The binder covers a largely hydrophobic surface on a STAS domain-containing protein from an Anaerolineae bacterium. Helices and a neighboring loop form this patch, with lysines around its rim. All structures and effects on binding described here are computed, not measured.

Target sequence: MPINIERLEPGIFRAECIGQLTIEDILARMREITALAEKSGDANWVLLADLTQSNKIPFDMKTLTNSANAAKSAAGYIFVNAPYVGQVIGNMLDKLSAKKFSFADSMEDGLAQAHGILAEFVSTNQ

Starting minibinder: DEEDEEIAEKILEILEDMKKEMKEQIKFMSKNGGGGASAAIKILRKMFKVLTKIIKALKAGKIDEAYDLINELLELLQ

Structure prediction before any mutation:
């Protein structure tokens, strides 16, 4: 599968993004994460989108923004090892959506950011 | 409308910076590139033209047109 979901910790998911990504795959994986979070009892979560092996990232800013906002339990999104085009898309999503989008150069840095984002989201939205 | 203007303002800053960087890159490659650089310069000039159209569409409040053009630009980047 081009996007593989793993729950790393309570409230923290990793999406391993491989090859040419599609809007349909992204939406399907957003639904998968939401379902896993509910099943696991994660009231809020952060997604680490690992773009190390990505080749093509689709652009549909309206759909991506709506999907990010619709995930009410999502505290934020971190693009790990994003190529330039991923950085452009992520910056636009950060400006346009109600959710935080940020960047990390490693999974270790991404995990540290995820903890901070999750804590801040819970304290701000309670 | 007001929502479209806010969206345009948020995106324009990103795109104006990208336009500035592309102009500088084209200038450097035009002065420093050999024959191999001409293909890369041609692509950058095409991207610059698309980027200019995006900025024009955003300033005119034509948000849906701008999104279609941004998709075209991002395809050229990939």
């Amino acid at each position: 599968m081009p996007i593989n979901i793993e729950r790393l910790e309570p409230g923290i998911f990793r999406a391993e993004c491989i090859g040419q990504l599609t809007i349909e795959d992204i939406l399907a994986r957003m639904r998968e994460i939401t379902a896993l979070a509910e099943k696991s009892g994660d009231a809020n979560w952060v997604l680490l989108a690992d773009l190390t092996q990505s080749n093509k990232i689709p652009f549909d800013m309206k759909t991506l923004t709506n999907s990010a906002n619709a995930a009410k339990s999502a505290a934020g999104y971190i693009f790990v090892n994003a190529p330039y085009v991923g950085q452009v898309i992520g910056n636009m999503l950060d400006k346009l959506s109600a959710k935080k989008f940020s960047f990390a150069d490693s999974m270790e840095d991404g995990l540290a950011q995820a903890h901070g984002i999750l804590a801040e989201f819970v304290s701000t939205n309670q | 409308d007001e929502e479209d203007e806010e969206i345009a303002e948020k995106i324009l800053e990103i795109l104006e910076d990208m336009k500035k960087e592309m102009k500088e890159q084209i200038k450097f490659m035009s002065k420093n590139g050999g024959g191999g650089a001409s293909a890369a310069i041609k692509i950058l000039r095409k991207m610059f033209k698309v980027l200019t159209k995006i900025i024009k569409a955003l300033k005119a409040g034509k948000i849906d047109e701008a999104y279609d053009l941004i998709n075209e630009l991002l395809e050229l980047l990939q």

Binder helix 1 lies along target V88, N91, M92, K95 and L96. Helix 3 reaches target K56, F59 and M61 and the stretch from Y84 to M92. Each candidate changes the parent sequence, meaning the best binder so far, and is compared with it.

## Candidate 1: I14->N/Y67->V

Binder I14 rests against target N91, M92 and K95, and binder Y67 against target M61. Together the changes are predicted to impair binding, and no reliable pose emerges. Lost hydrophobic surface is a plausible cause, though neither change can be singled out.

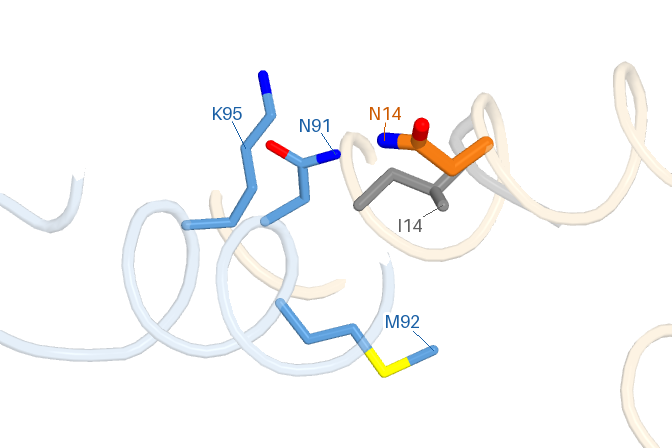
I14->N overlaid on the parent's pose near target N91, M92 and K95, with the old side chain gray, the new orange and target residues blue. In every panel, a dashed line is a polar contact in that particular model; the text follows the consensus of the predictions, so the two can differ.

## Candidate 2: I70->E

Binder I70 touches target M92. Glutamate here ranks lower. The binder's placement becomes uncertain, probably because a charge is costly to bury against methionine.

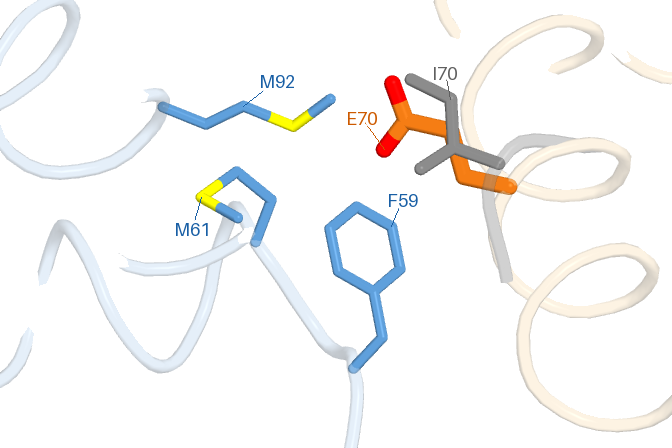
I70->E overlaid on the parent's pose, with target F59, M61 and M92.

## Candidate 3: Y67->R

Arginine replaces the binder ring lying against target M61. The calculation disfavors it and settles on no dependable pose. A flexible, charged chain may substitute poorly for an aromatic face.

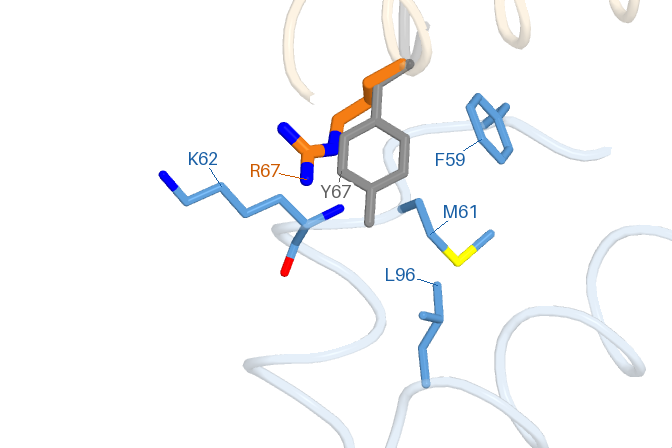
Y67->R overlaid on the parent's pose, with target F59, M61, K62 and L96.

## Candidate 4: K10->Q

Binder K10 lies along target K95 and hydrogen-bonds to its backbone. With glutamine, the modelled interaction gets weaker. Its contacts cannot be assigned reliably, but the shorter chain may offer too little nonpolar surface.

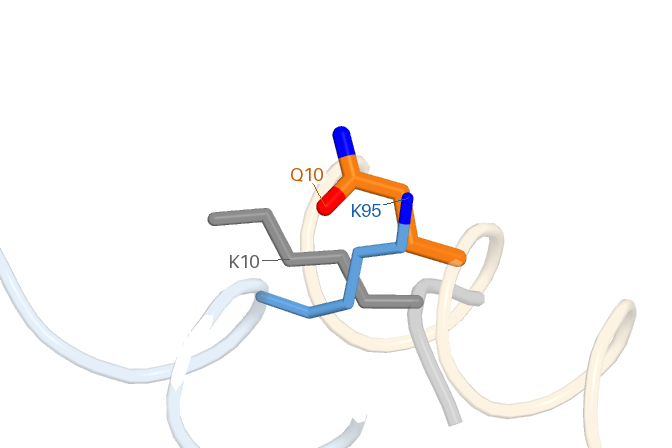
K10->Q beside target K95.

## Candidate 5: I14->R

Binder I14, which meets target N91, M92 and K95, now changes alone. The candidate is predicted to bind worse and lacks a trustworthy pose. Arginine is perhaps too long and polar for this spot.

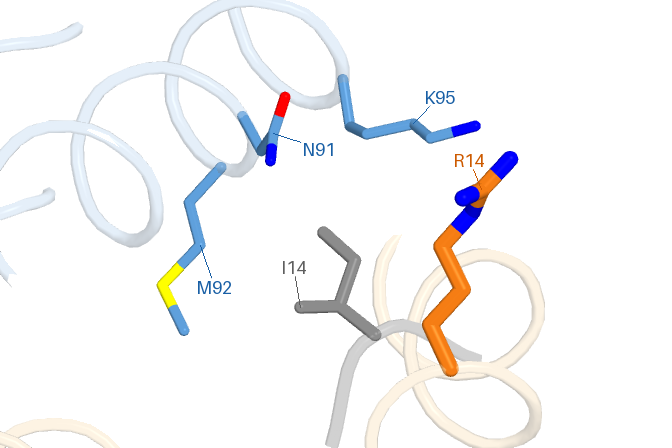
I14->R overlaid on the parent's pose, with target N91, M92 and K95.

## Candidate 6: I11->L

Binder I11 contacts only target L96. Leucine is predicted to improve binding greatly and enters the parent sequence. It reaches both M92 and L96 of the target, while binder E13 gains a salt bridge to target K95. Moving the side chain's branch outward seems to fit the same volume better between two hydrophobic neighbors.

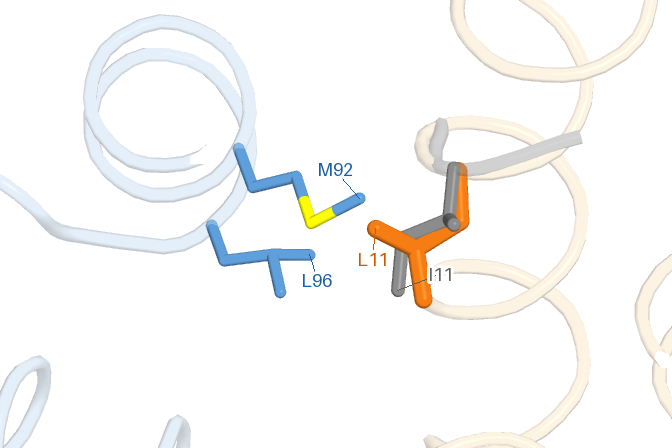
I11->L with target M92 and L96.

## Candidate 7: N71->D

Binder N71 sits against target F59. Aspartate ranks far lower. It still touches F59, so the likely penalty is a negative charge beside a nonpolar ring.

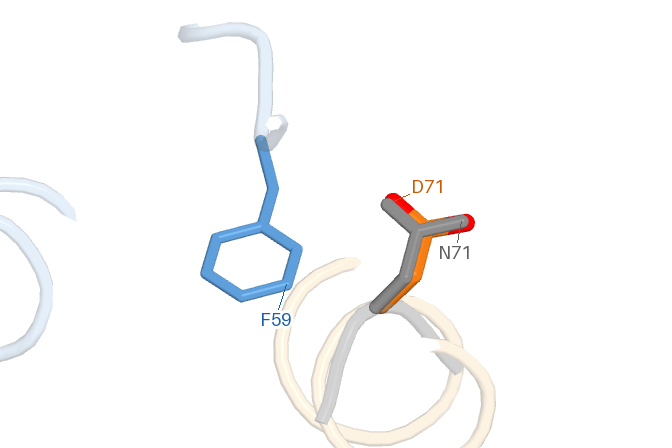
N71->D beside target F59.

## Candidate 8: K10->I

In the current parent sequence, K10 touches target K95 and L96. The calculation favors isoleucine, which is carried forward. Both contacts persist, although binder E13 loses its salt bridge to K95. A nonpolar residue probably suits L96 and the hydrocarbon stem of K95, and it removes a pairing of like charges.

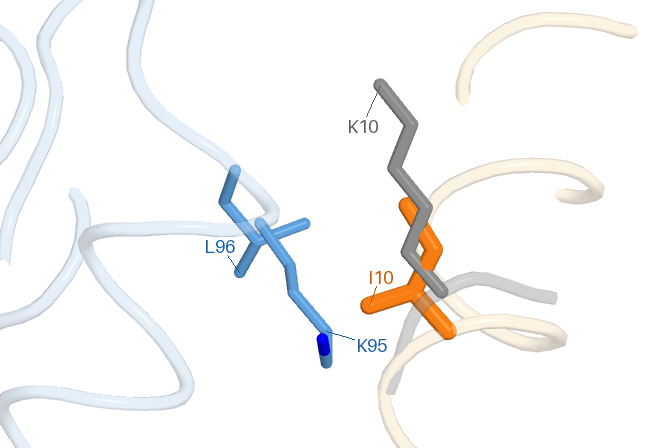
K10->I with target K95 and L96.

## Candidate 9: M18->V/L77->M

Binder M18 contacts target Y84 and V88, and binder L77 contacts target Y84 and V85. The modelled interaction gets stronger, so both changes join the parent sequence. V18 retains only V88, M77 keeps both partners, and binder I14 loses target K95. The pair may settle more comfortably around Y84, but the contacts neither explain the gain nor show which change provides it.

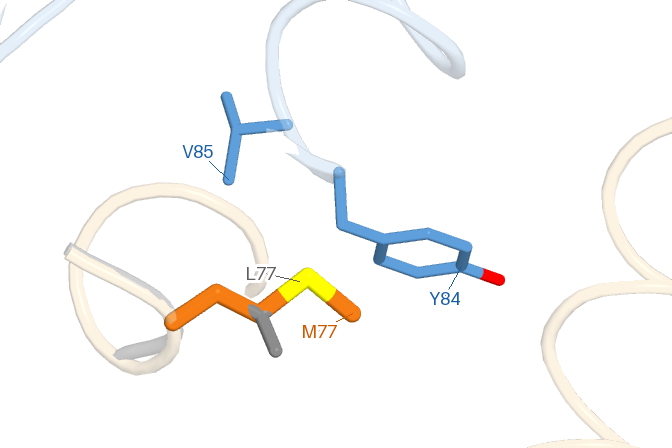
L77->M with target Y84 and V85.

## Candidate 10: I10->D

Binder I10 spans target K95 and L96. Aspartate is predicted to bind far worse. It touches only K95, without a salt bridge, and binder Y67 loses target F59. Nonpolar contact apparently matters more here than opposite charge.

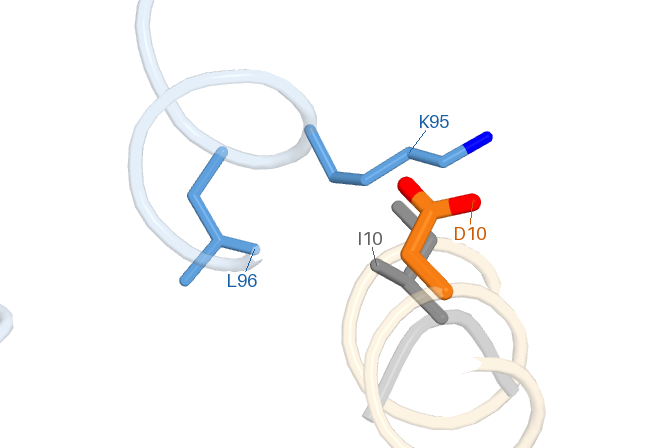
I10->D with target K95 and L96.

## Candidate 11: L11->F

Binder L11 nestles against target M92 and L96. Phenylalanine is strongly disfavored by the calculation. The ring adds target F59 and M61 to those partners and binder I14 regains target K95, but binder I70 loses M92. Despite its wider reach, the ring may crowd the packing between the binder's helices.

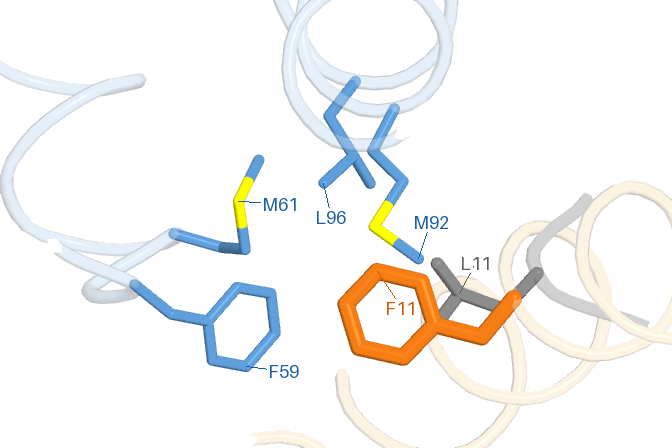
L11->F among target F59, M61, M92 and L96.

## Candidate 12: D64->S/Y67->L

Binder D64 forms a salt bridge with target K62, while binder Y67 covers target F59, M61 and K62. This pair ranks far lower. S64 makes no lasting contact, L67 keeps only M61, and binder M77 loses target V85. The missing bridge, the missing ring or both could be responsible.

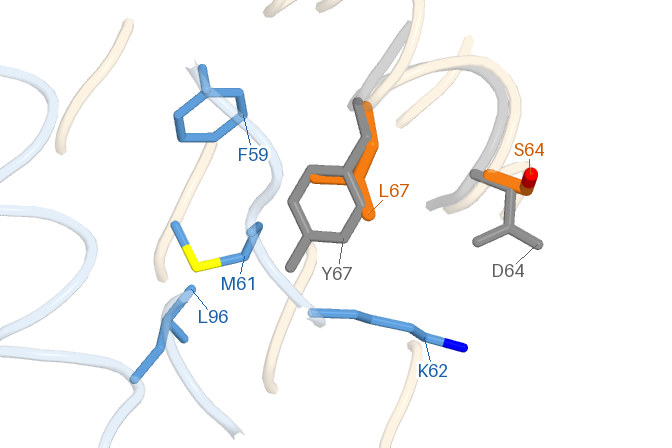
D64->S/Y67->L with target F59, M61, K62 and L96.

## Candidate 13: E3->R/I10->D

Binder E3 has no stable target contact, whereas binder I10 meets target K95 and L96. The changes are predicted to impair binding severely. R3 also finds no steady partner, and D10 keeps only K95. On helix 3, Y67 trades target F59 and M61 for L96, and F59 touches binder E75 while losing binder I70. Aspartate is the likelier cause, given candidate 10.

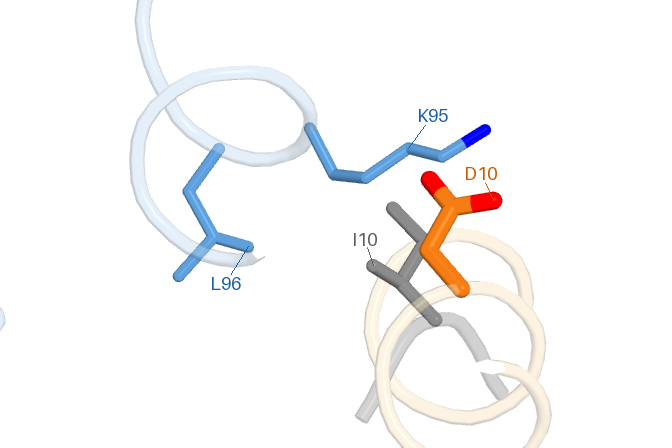
I10->D, one of the paired changes, with target K95 and L96.

## Candidate 14: L11->N

Asparagine replaces the binder leucine that contacts target M92 and L96. The modelled interaction gets much weaker, with no well-defined pose. Because the two side chains are similar in size, polarity is the probable problem.

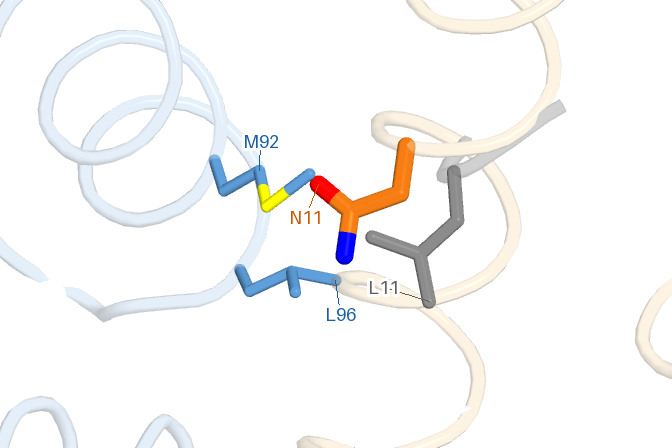
L11->N overlaid on the parent's pose, with target M92 and L96.

## Candidate 15: L15->W

Binder L15 touches target M92. Tryptophan leaves the ranking essentially unchanged, and the parent sequence keeps leucine. The ring reaches target V88 as well as M92, suggesting room for bulk but little reward for it.

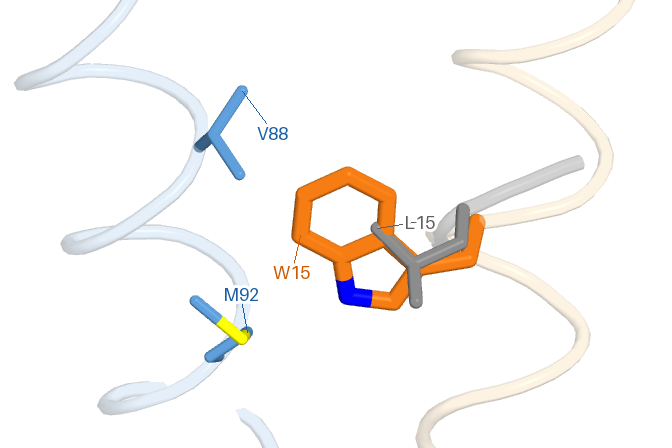
L15->W with target V88 and M92.

## Candidate 16: L74->W

Binder L74 sits among target F59, V85 and I89. With tryptophan, the candidate is predicted to bind much worse. W74 adds target V88 and binder Q78 gains packing against target I57, but binder Y67 loses F59, binder I70 loses target M92, and the salt bridge from binder E75 to target K56 breaks. The large ring probably pushes its neighbors out of place.

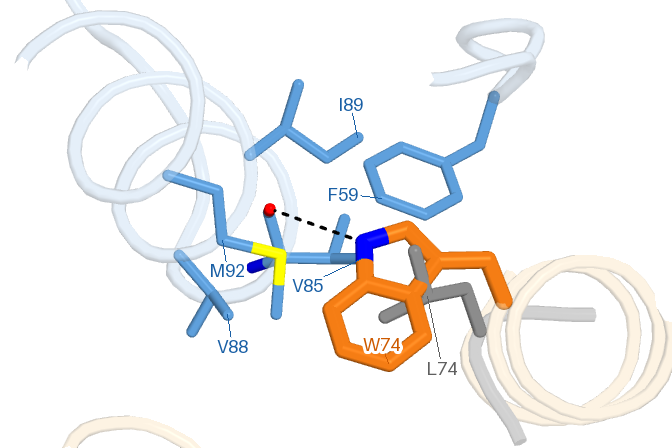
L74->W among target F59, V85, V88, I89 and M92.

## Candidate 17: Y67->L

Binder Y67, over target F59, M61 and K62, changes this time with binder D64 intact. The calculation strongly disfavors leucine. It keeps M61 and K62 but misses F59, while binder L74 gains target V88. Together with the arginine result, this suggests that the site needs tyrosine's broad ring.

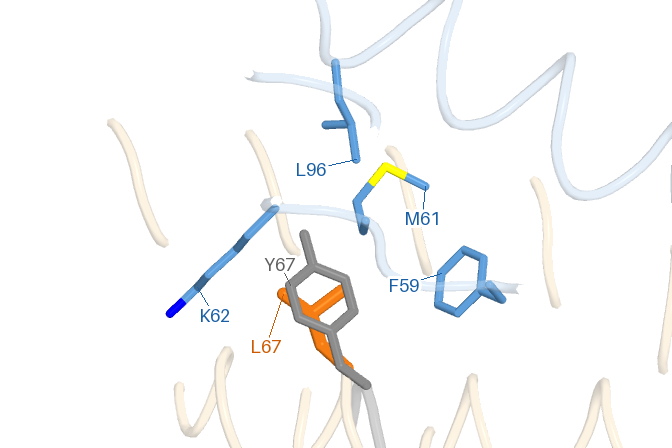
Y67->L with target F59, M61, K62 and L96.

## Candidate 18: I14->M

Binder I14 now contacts target N91 and M92. Methionine ranks far lower. It keeps both and adds target K95, and binder L74 gains target V88, so the contacts do not explain the drop. A compact, less flexible hydrophobic side chain may be preferred.

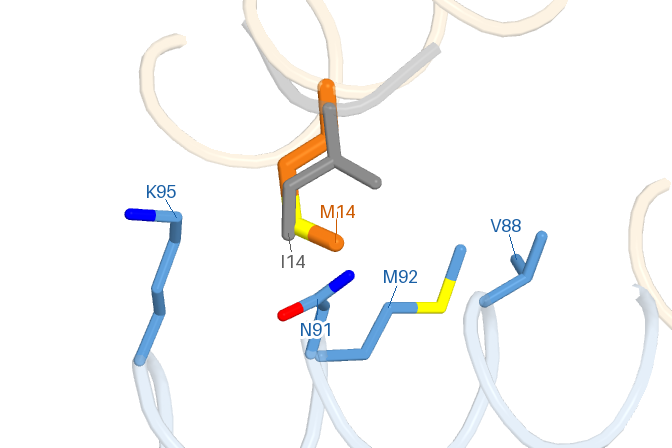
I14->M with target V88, N91, M92 and K95.

## What the target asks of a binder

The best design is candidate 9, which carries K10->I/I11->L/M18->V/L77->M. It is predicted to bind far better than the start, and its interface is modelled with confidence.

Final sequence: DEEDEEIAEILLEILEDVKKEMKEQIKFMSKNGGGGASAAIKILRKMFKVLTKIIKALKAGKIDEAYDLINELLELMQ

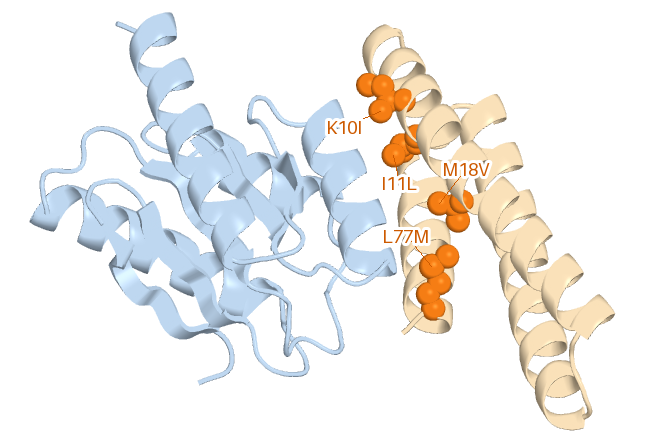
The final complex, with the target pale blue, the binder pale orange and side chains that differ from the start as orange spheres.

On binder helix 1, the predictions favor branched, medium-sized hydrophobic residues: I10 against target K95 and L96, L11 against target M92 and L96, and I14 against target N91 and M92. Position 15 tolerates a larger ring. Binder V18 and M77, near target Y84, V85 and V88, are supported only as a pair.

On helix 3, they favor tyrosine at 67 and aliphatic residues at 70 and 74, all surrounding target F59. At the rim, binder D64 and E75 form modelled salt bridges with target K62 and K56, and binder Q78 hydrogen-bonds to the backbone of target I57, though no candidate isolates these contributions.

The predictions argue against acidic residues at binder positions 10, 70 and 71, glutamine at 10, asparagine at 11, arginine or methionine at 14, loss of the ring at 67, and bulky aromatics at 11 and 74. They favor a close nonpolar fit that preserves neighboring contacts over simply touching more of the target.